Target, a group-specific protein from Bacillus: MRKGYWNKSTALQVLHILLKEKYKMAEEDVLQTCDTKWVVANDLSTPLHNFWKNNPFRMLHDYNPEVYTIEKWEVIKRMRRKKRVGNKNTPIA

Starting antibody Fv, numbered sequentially along each chain: VH: EVQLVQSGAEVKKPGSSVKVSCKASGGTISNYEVSWVRQAPGQGLEWMGVIIPILDIINYAQKFQGRVTITADESTSTAYMELSSLRSEDTAVYYCARGGDDGLGIAYWGQGTLVTVSS VL: NFMLTQPHSVSESPGKTVTISCTRSSGSIRGGYIQWYQQRPGSAPTTVIYENSKRPSGVPDRFSGSIDSSSNSASLTISGLKTEDEADYYCQSYEYSLSYSVFGGGTKLTVL

Predicted structure:
């Protein structure tokens, strides 16, 4: 089997650079903003599939388990089911 | 199987520098974290720094900032650690260590390189 | 920017169970995954636990790892102690998503 360029640790290092250096994203905004579309737009779709079953929350949890908790994720899922209107984050060009 | 083979033991004088090599056989280093960890006689493990060659990431422990330089030659699958301005308390076994494919943490350790700093 | 504190030594008899603690000085123990390394005298370390509780292939299942938020600590538990388990054990964590690594001070396990 061909060895890919990604492993779990390198993907999380790239995620760190994206969150802290490129986007400078506040931690409270990450779970809402960093959905599958965001991950794909930032060239992390392959590692998301390989290590996190296409689930951005699993990746964020491994990145920082204390900050991106299951409890916070459950709140986000409930808010999305209630069809909250408006996107409070500005798209990054 | 991946093996990390380090350069041989060295005896150095205070104020000089040492450069330890770590060659990966049976694998590569380009897309992995390669860490350097030392152990003074009778003491514990002390993290010195890490390189991730493909990402051009290098991080050093604050204690060694300014004295340590970690590099890699991807074409030879070899990492290097150079420690300058050596003192007697730098006498230690120096290990290189590489991450694995499927999880976080060190998967492979080199055999260690004894560096003795004596006047 | 934290420390991991381990007891200097522990001892226990063959066949018994020992637990080695690893306490984080600041921030949560959950802030980074915990690894455990075994080092026999004269040898390089080897990994016995990664990501808090996972075992590498070839590590016996009598080695287990856990974390406890209330004590802000991790534990390595070794059941059915054997004389070959006599070694130094180090916990390790990552700060800031793998950017930096911190080792505990190490614990000498004596099997008597």
């Amino acid at each position: 089997m061909r060895k890919g360029y990604w492993n779990k640790s390198t993907a999380l290092q790239v995620l760190h650079i994206l969150l802290k250096e490129k986007y400078k994203m506040a931690e409270e905004d990450v779970l809402q903003t960093c959905d599958t579309k965001w991950v794909v737009a930032n060239d992390l779709s392959t590692p998301l599939h390989n290590f996190w079953k296409n689930n951005p929350f699993r990746m964020l949890h491994d990145y920082n388990p204390e900050v991106y908790t299951i409890e916070k994720w459950e709140v986000i899922k409930r808010m999305r089911r209630k069809k909250r209107v408006g996107n409070k984050n500005t798209p990054i060009a | 199987e991946v093996q990390l083979v380090q350069s041989g033991a060295e005896v150095k004088k205070p104020g000089s520098s040492v450069k330890v090599s770590c060659k990966a056989s049976g694998g590569t280093i380009s897309n992995y974290e390669v860490s350097w960890v030392r152990q003074a006689p009778g003491q514990g493990l002390e993290w010195m720094g890490v390189i991730i060659p493909i990402l051009d990431i290098i991080n050093y422990a604050q204690k060694f900032q300014g004295r340590v330089t970690i590099t890699a030659d991807e074409s030879t699958s070899t990492a290097y650690m150079e420690l300058s301005s050596l003192r007697s308390e730098d006498t230690a076994v120096y290990y290189c260590a590489r991450g694995g494919d499927d999880g976080l943490g060190i998967a492979y350790w080199g055999q260690g390189t004894l560096v003795t700093v004596s006047s | 920017n934290f420390m991991l504190t381990q007891p200097h030594s522990v001892s226990e008899s063959p066949g018994k169970t020992v637990t080695i603690s690893c306490t984080r000085s600041s921030g949560s123990i959950r802030g980074g995954y915990i690894q455990w390394y075994q080092q026999r005298p004269g040898s390089a370390p080897t990994t016995v636990i990664y990501e808090n509780s996972k075992r590498p292939s070839g590590v016996p299942d009598r080695f287990s790892g856990s974390i406890d938020s209330s004590s802000n600590s991790a534990s390595l538990t070794i059941s059915g102690l054997k004389t070959e388990d006599e070694a130094d054990y180090y916990c390790q964590s990552y700060e800031y998503s793998l950017s930096y690594s911190v080792f505990g001070g190490g614990t000498k396990l004596t099997v008597l």

All structures and binding effects here are model predictions, not experimental findings.

## Candidate 1

Problem: Light Tyr96, in CDR-L3, only grazes target His16. If we swap in Y96R, does the antibody hold on any differently?

Solution: Yes, its predicted hold weakens, so the starting design remains the reference. No reliable pose emerges to explain why.

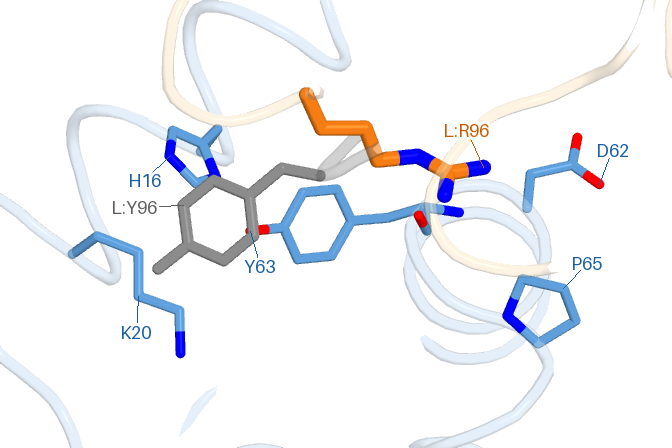
Light Y96R, with the old side chain gray, the new one orange, and target residues including His16, Asp62 and Tyr63 blue. Each close-up shows one of several predicted models, with close polar atoms joined by dashes; the discussion ignores those that don't recur across predictions.

## Candidate 2

Problem: Heavy Ile57 rests against target Ile17, while light Leu98 contacts target Leu12 and hydrogen-bonds through its backbone to target Gln13. Does heavy I57L/light L98Y compromise binding?

Solution: No, predicted binding is about the same, and the reference stands. Tyr98 keeps both contacts and adds a hydrogen bond to target Asp62's backbone, but Leu57 merely brushes target Gln13. Gain and loss may cancel.

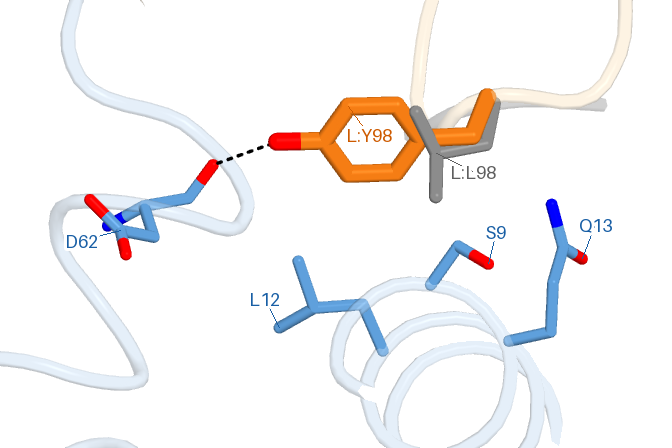
Light L98Y beside target Ser9, Leu12, Gln13 and Asp62.

## Candidate 3

Problem: In CDR-H2, heavy Ile52 lies against target Gln13, and heavy Ile58 makes no lasting contact. Which direction does binding move with I52L/I58T?

Solution: Upward, by prediction, making this the reference. Leu52 still meets Gln13, and Thr58 stays off the target. Heavy Leu55 shifts from target Thr10 to Gln13, heavy Asn31's backbone bonds to Thr10, and light Tyr96 reaches target Leu12, though light Leu98 loses its hydrogen bond. The loops may sit better, through either mutation or both.

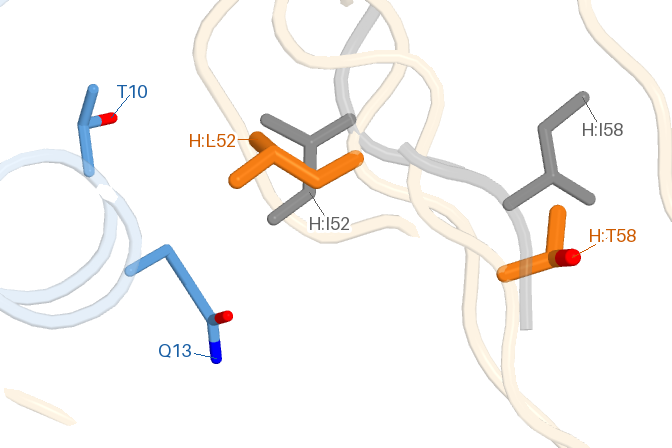
Heavy I52L/I58T with target Thr10 and Gln13.

## Candidate 4

Problem: Heavy Ile54 leans on target Tyr5. What is the predicted consequence of I54G for target engagement?

Solution: Probably much weaker engagement, so the reference stays. The pose is too uncertain to read, but glycine has no side chain to cover the aromatic ring, a plausible cost unless other contacts compensate.

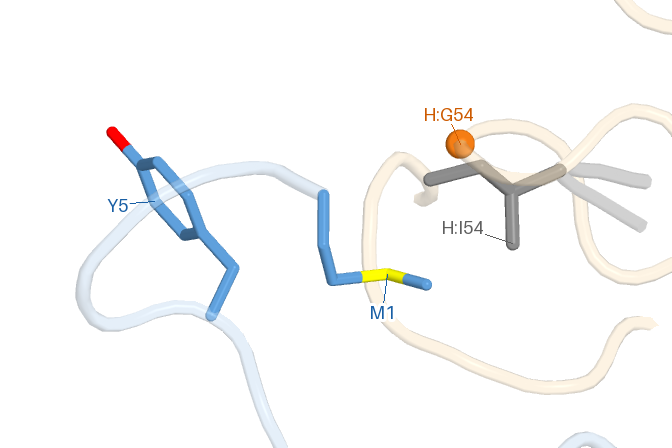
Heavy I54G with target Met1 and Tyr5.

## Candidate 5

Problem: Heavy Gly103, in CDR-H3, skims target Lys8. For G103K, what is the direction of any change in binding?

Solution: Upward: modelled binding improves, and the mutation is kept. Lys103 itself only skims Lys8. However, heavy Asp101 gains a backbone-to-backbone hydrogen bond with that residue, heavy Asp102 settles against target Phe51, and heavy Glu33 bonds to target Gln13. Replacing a flexible glycine may steady the loop in a useful shape.

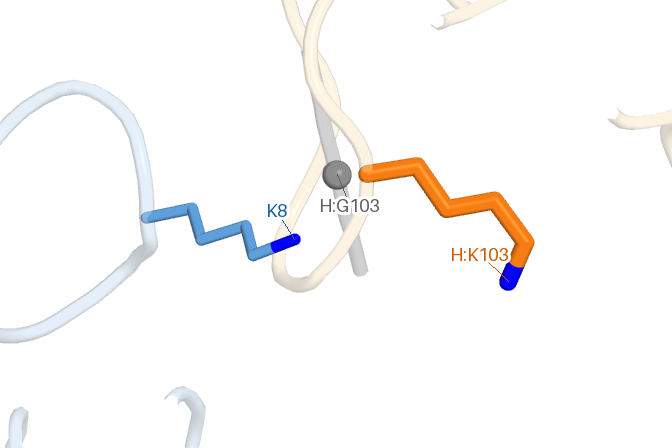
Heavy G103K beside target Lys8.

## Candidate 6

Problem: Heavy Ile54 contacts target Tyr5, while light Leu98 now has no steady partner. Does heavy I54G/light L98I change the antibody's hold?

Solution: Not really; the predicted hold is much as before, and neither mutation is kept. The Tyr5 contact goes, as do heavy Asn31's hydrogen bonds to target Gly4 and Thr10. Target Arg2, however, bonds to Gly54's backbone and forms a salt bridge with heavy Glu74, perhaps making up the difference.

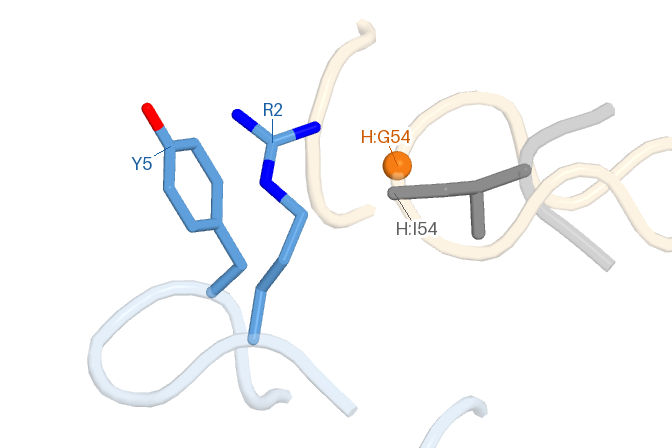
Heavy I54G with target Arg2 and Tyr5.

## Candidate 7

Problem: Heavy Asp102 sits against target Phe51. Does D102M compromise binding?

Solution: Yes, computed binding is compromised, and aspartate stays. Met102 also lies against Phe51, so the contacts do not explain the loss. A nonpolar side chain beside an aromatic ring is no guarantee of improvement.

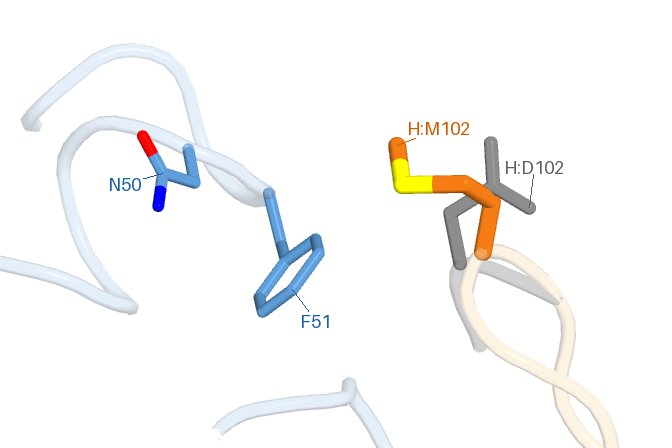
Heavy D102M beside target Asn50 and Phe51.

## Candidate 8

Problem: Heavy Gly100 lightly touches target Asn7, and light Leu98 has no lasting contact. Which way does binding move with heavy G100S/light L98I?

Solution: Upward in the model, and both join the reference. Ser100 still only brushes Asn7, and Ile98 finds no partner. Light Tyr96's backbone gains a hydrogen bond to target Gln13, while heavy Glu33 loses its bond there. Heavy Leu104 leaves target Ser9, and light Glu51's salt bridge to target Lys8 breaks. These exchanges do not clearly explain the gain.

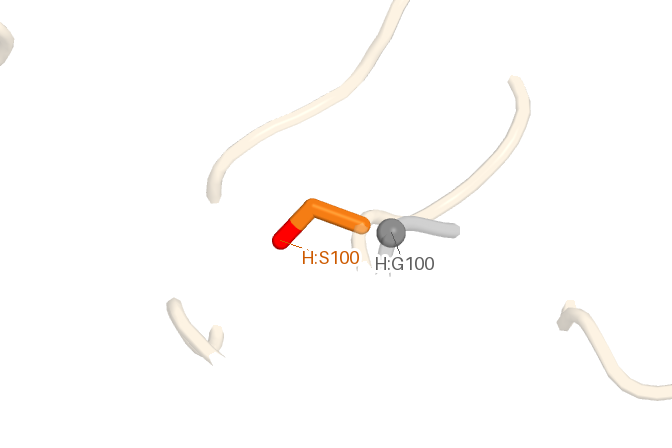
Heavy G100S, with no target residue near enough to draw.

## Candidate 9

Problem: Heavy Ile54 still rests on target Tyr5. What should I54G do to engagement in this reference?

Solution: Engagement is predicted to be far weaker, so isoleucine stays. Gly54 has no steady contact, and light Tyr96 loses its bond to target Gln13. New contacts, including light Tyr94's bond to Gln13, apparently cannot replace the lost packing. Light Ile98 is present here too, so it does not reliably make this glycine tolerable.

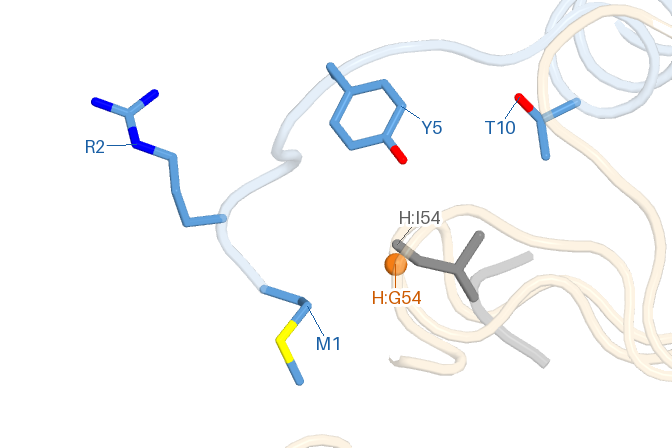
Heavy I54G with target Met1, Arg2, Tyr5 and Thr10.

## Candidate 10

Problem: Heavy Lys103 now has no steady contact, and light Gly31 grazes target Pro65 and Glu66. For heavy K103G/light G31S, in which direction does binding change, if any?

Solution: Downward: predicted binding deteriorates sharply, and the reference stands. Ser31 grazes the same residues, and Gly103 brushes target Lys8. Heavy Asp101 and Asp102 lose the contacts that arrived with G103K, suggesting that lysine supports the loop's shape, although this pair does not isolate it.

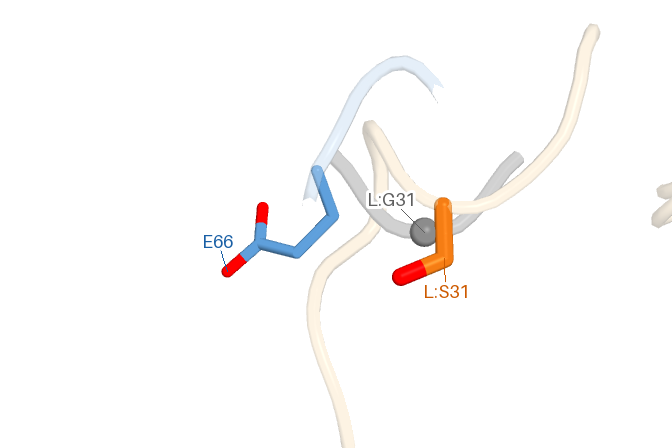
Light G31S beside target Glu66.

## Candidate 11

Problem: Heavy Leu104 nestles among target Lys8, Leu12 and Asp62, while heavy Gly105 has no steady partner. With L104P/G105Y, does the antibody hold on differently?

Solution: Yes, its modelled hold weakens, and the pair is dropped. Pro104 only grazes target Ser9, and Tyr105 makes no lasting contact. Light Arg30 and Ser97 also lose packing against target Glu66 and Asn64, respectively. Salt bridges gained elsewhere seem insufficient to replace leucine's fit.

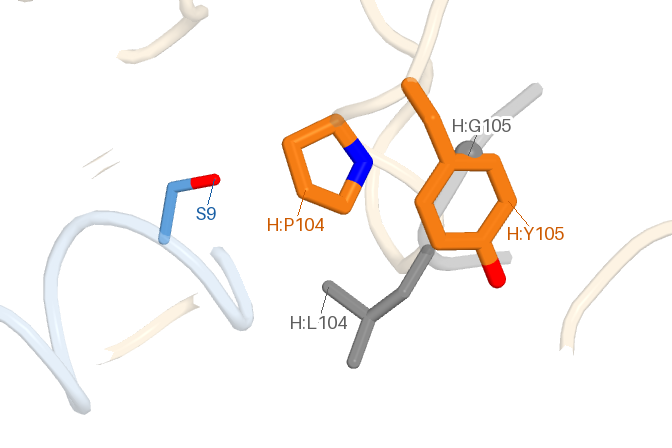
Heavy L104P/G105Y near target Ser9, with the old antibody laid onto the new pose.

## Candidate 12

Problem: Heavy Leu55 contacts target Gln13 and Val14, and heavy Leu104 contacts target Lys8, Leu12 and Asp62. Does L55F/L104I compromise binding?

Solution: Yes, predicted binding suffers greatly, so both leucines stay. Phe55 keeps Val14 but trades Gln13 for target Tyr5 and Trp6, while Ile104 retains only Leu12. Light Tyr96 also loses its bond to Gln13. The ring's bulk, isoleucine's branching near the backbone, or both may disturb the fit.

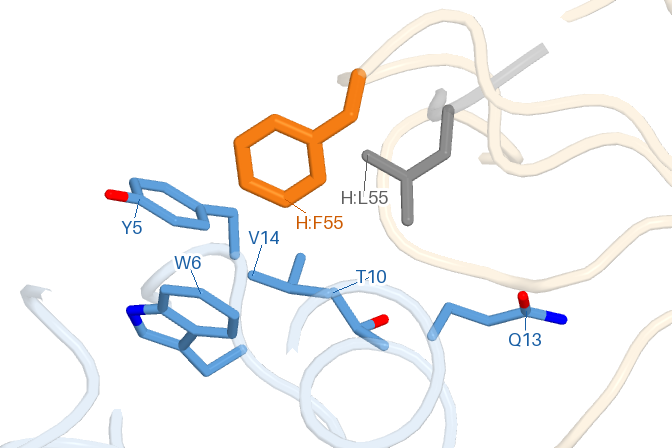
Heavy L55F among target Tyr5, Trp6, Gln13 and Val14.

## Candidate 13

Problem: Heavy Gly99 lacks a steady contact, and light Gly31 skims target Pro65 and Glu66. Which direction does binding move with heavy G99A/light G31S?

Solution: Upward, the model predicts, and this becomes the reference. Ala99 brushes target Ser9, Ser31 adds a light touch on target Asn64, and heavy Leu104 regains its packing against Ser9. Replacing glycines may firm up the loops, but neither mutation can take sole credit.

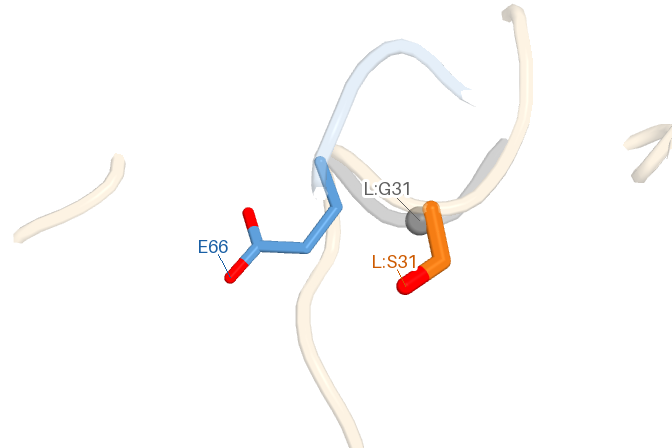
Light G31S next to target Glu66.

## Candidate 14

Problem: Heavy Leu55 lies against target Gln13 and Val14, and heavy Asp102 against target Phe51. What is the predicted consequence of L55I/D102W?

Solution: Probably far weaker engagement, leaving the reference unchanged. Without a dependable pose, altered branching at 55 and added bulk at 102 remain only possible causes.

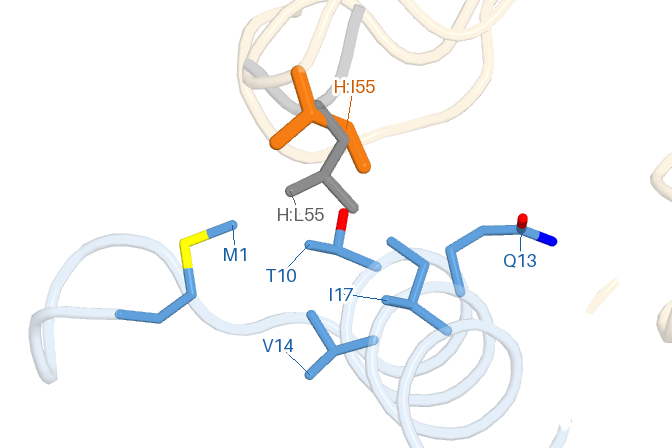
Heavy L55I laid onto the earlier design's pose, near target Thr10, Gln13, Val14 and Ile17.

## Candidate 15

Problem: Heavy Leu52 contacts target Thr10 and Gln13. Light Tyr96 rests on target Ser9 and Leu12, its backbone bonded to Gln13. For heavy L52Q/light Y96F, which way does binding change, if at all?

Solution: Downward: computed binding deteriorates, and neither is kept. Gln52 hydrogen-bonds to Thr10 and still meets Gln13, but Phe96 retains only Leu12. Light Ser97 loses its backbone bond with target Tyr63 and its packing on target Asn64. A looser CDR-L3 may outweigh the polar gains, though either mutation could be responsible.

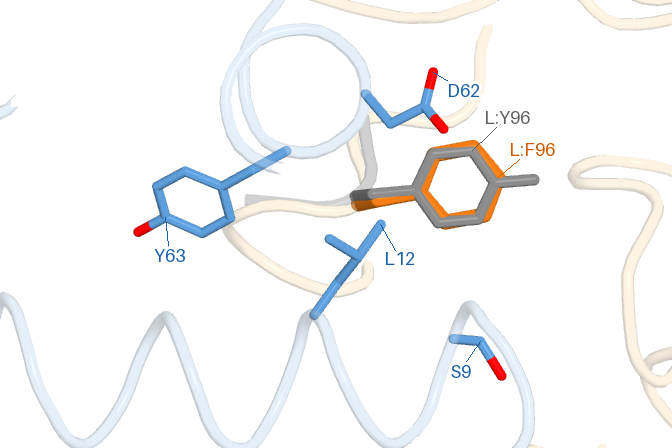
Light Y96F with target Ser9, Leu12, Asp62 and Tyr63.

## What the predictions favor

Candidate 13 is the best design, predicted to bind far better than the start, with a confidently modelled interface. It carries heavy I52L/I58T/G99A/G100S/G103K and light G31S/L98I.

Its sequence: VH: EVQLVQSGAEVKKPGSSVKVSCKASGGTISNYEVSWVRQAPGQGLEWMGVILPILDITNYAQKFQGRVTITADESTSTAYMELSSLRSEDTAVYYCARASDDKLGIAYWGQGTLVTVSS VL: NFMLTQPHSVSESPGKTVTISCTRSSGSIRSGYIQWYQQRPGSAPTTVIYENSKRPSGVPDRFSGSIDSSSNSASLTISGLKTEDEADYYCQSYEYSISYSVFGGGTKLTVL

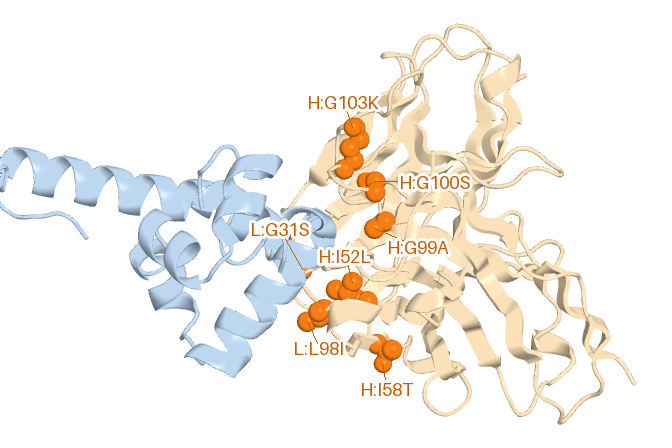
The final complex, with the target pale blue, the antibody pale orange, and side chains that differ from the start as orange spheres.

The predictions favor aliphatic side chains along the target's Tyr5 to Val14 stretch: heavy Ile54 on Tyr5, heavy Leu52 and Leu55 around Gln13, and heavy Leu104 against Lys8, Ser9 and Leu12. Light Tyr96 adds aromatic packing there. Polar residues supply hydrogen bonds, with heavy Asn31 and Asp101 on that same stretch, and light Tyr33, Ser97 and Ser28 on target Asp62, Tyr63 and Glu66, respectively.

They also favor replacing certain CDR-H3 glycines, most clearly with lysine at heavy 103, and possibly with alanine at 99 and serine at 100, although these hardly touch the target. They generally disfavor glycine at heavy 54, and argue against arginine at light 96 and large nonpolar replacements for heavy Asp102. On the weaker evidence of paired mutations, heavy 52, 55 and 104 are best left as leucine.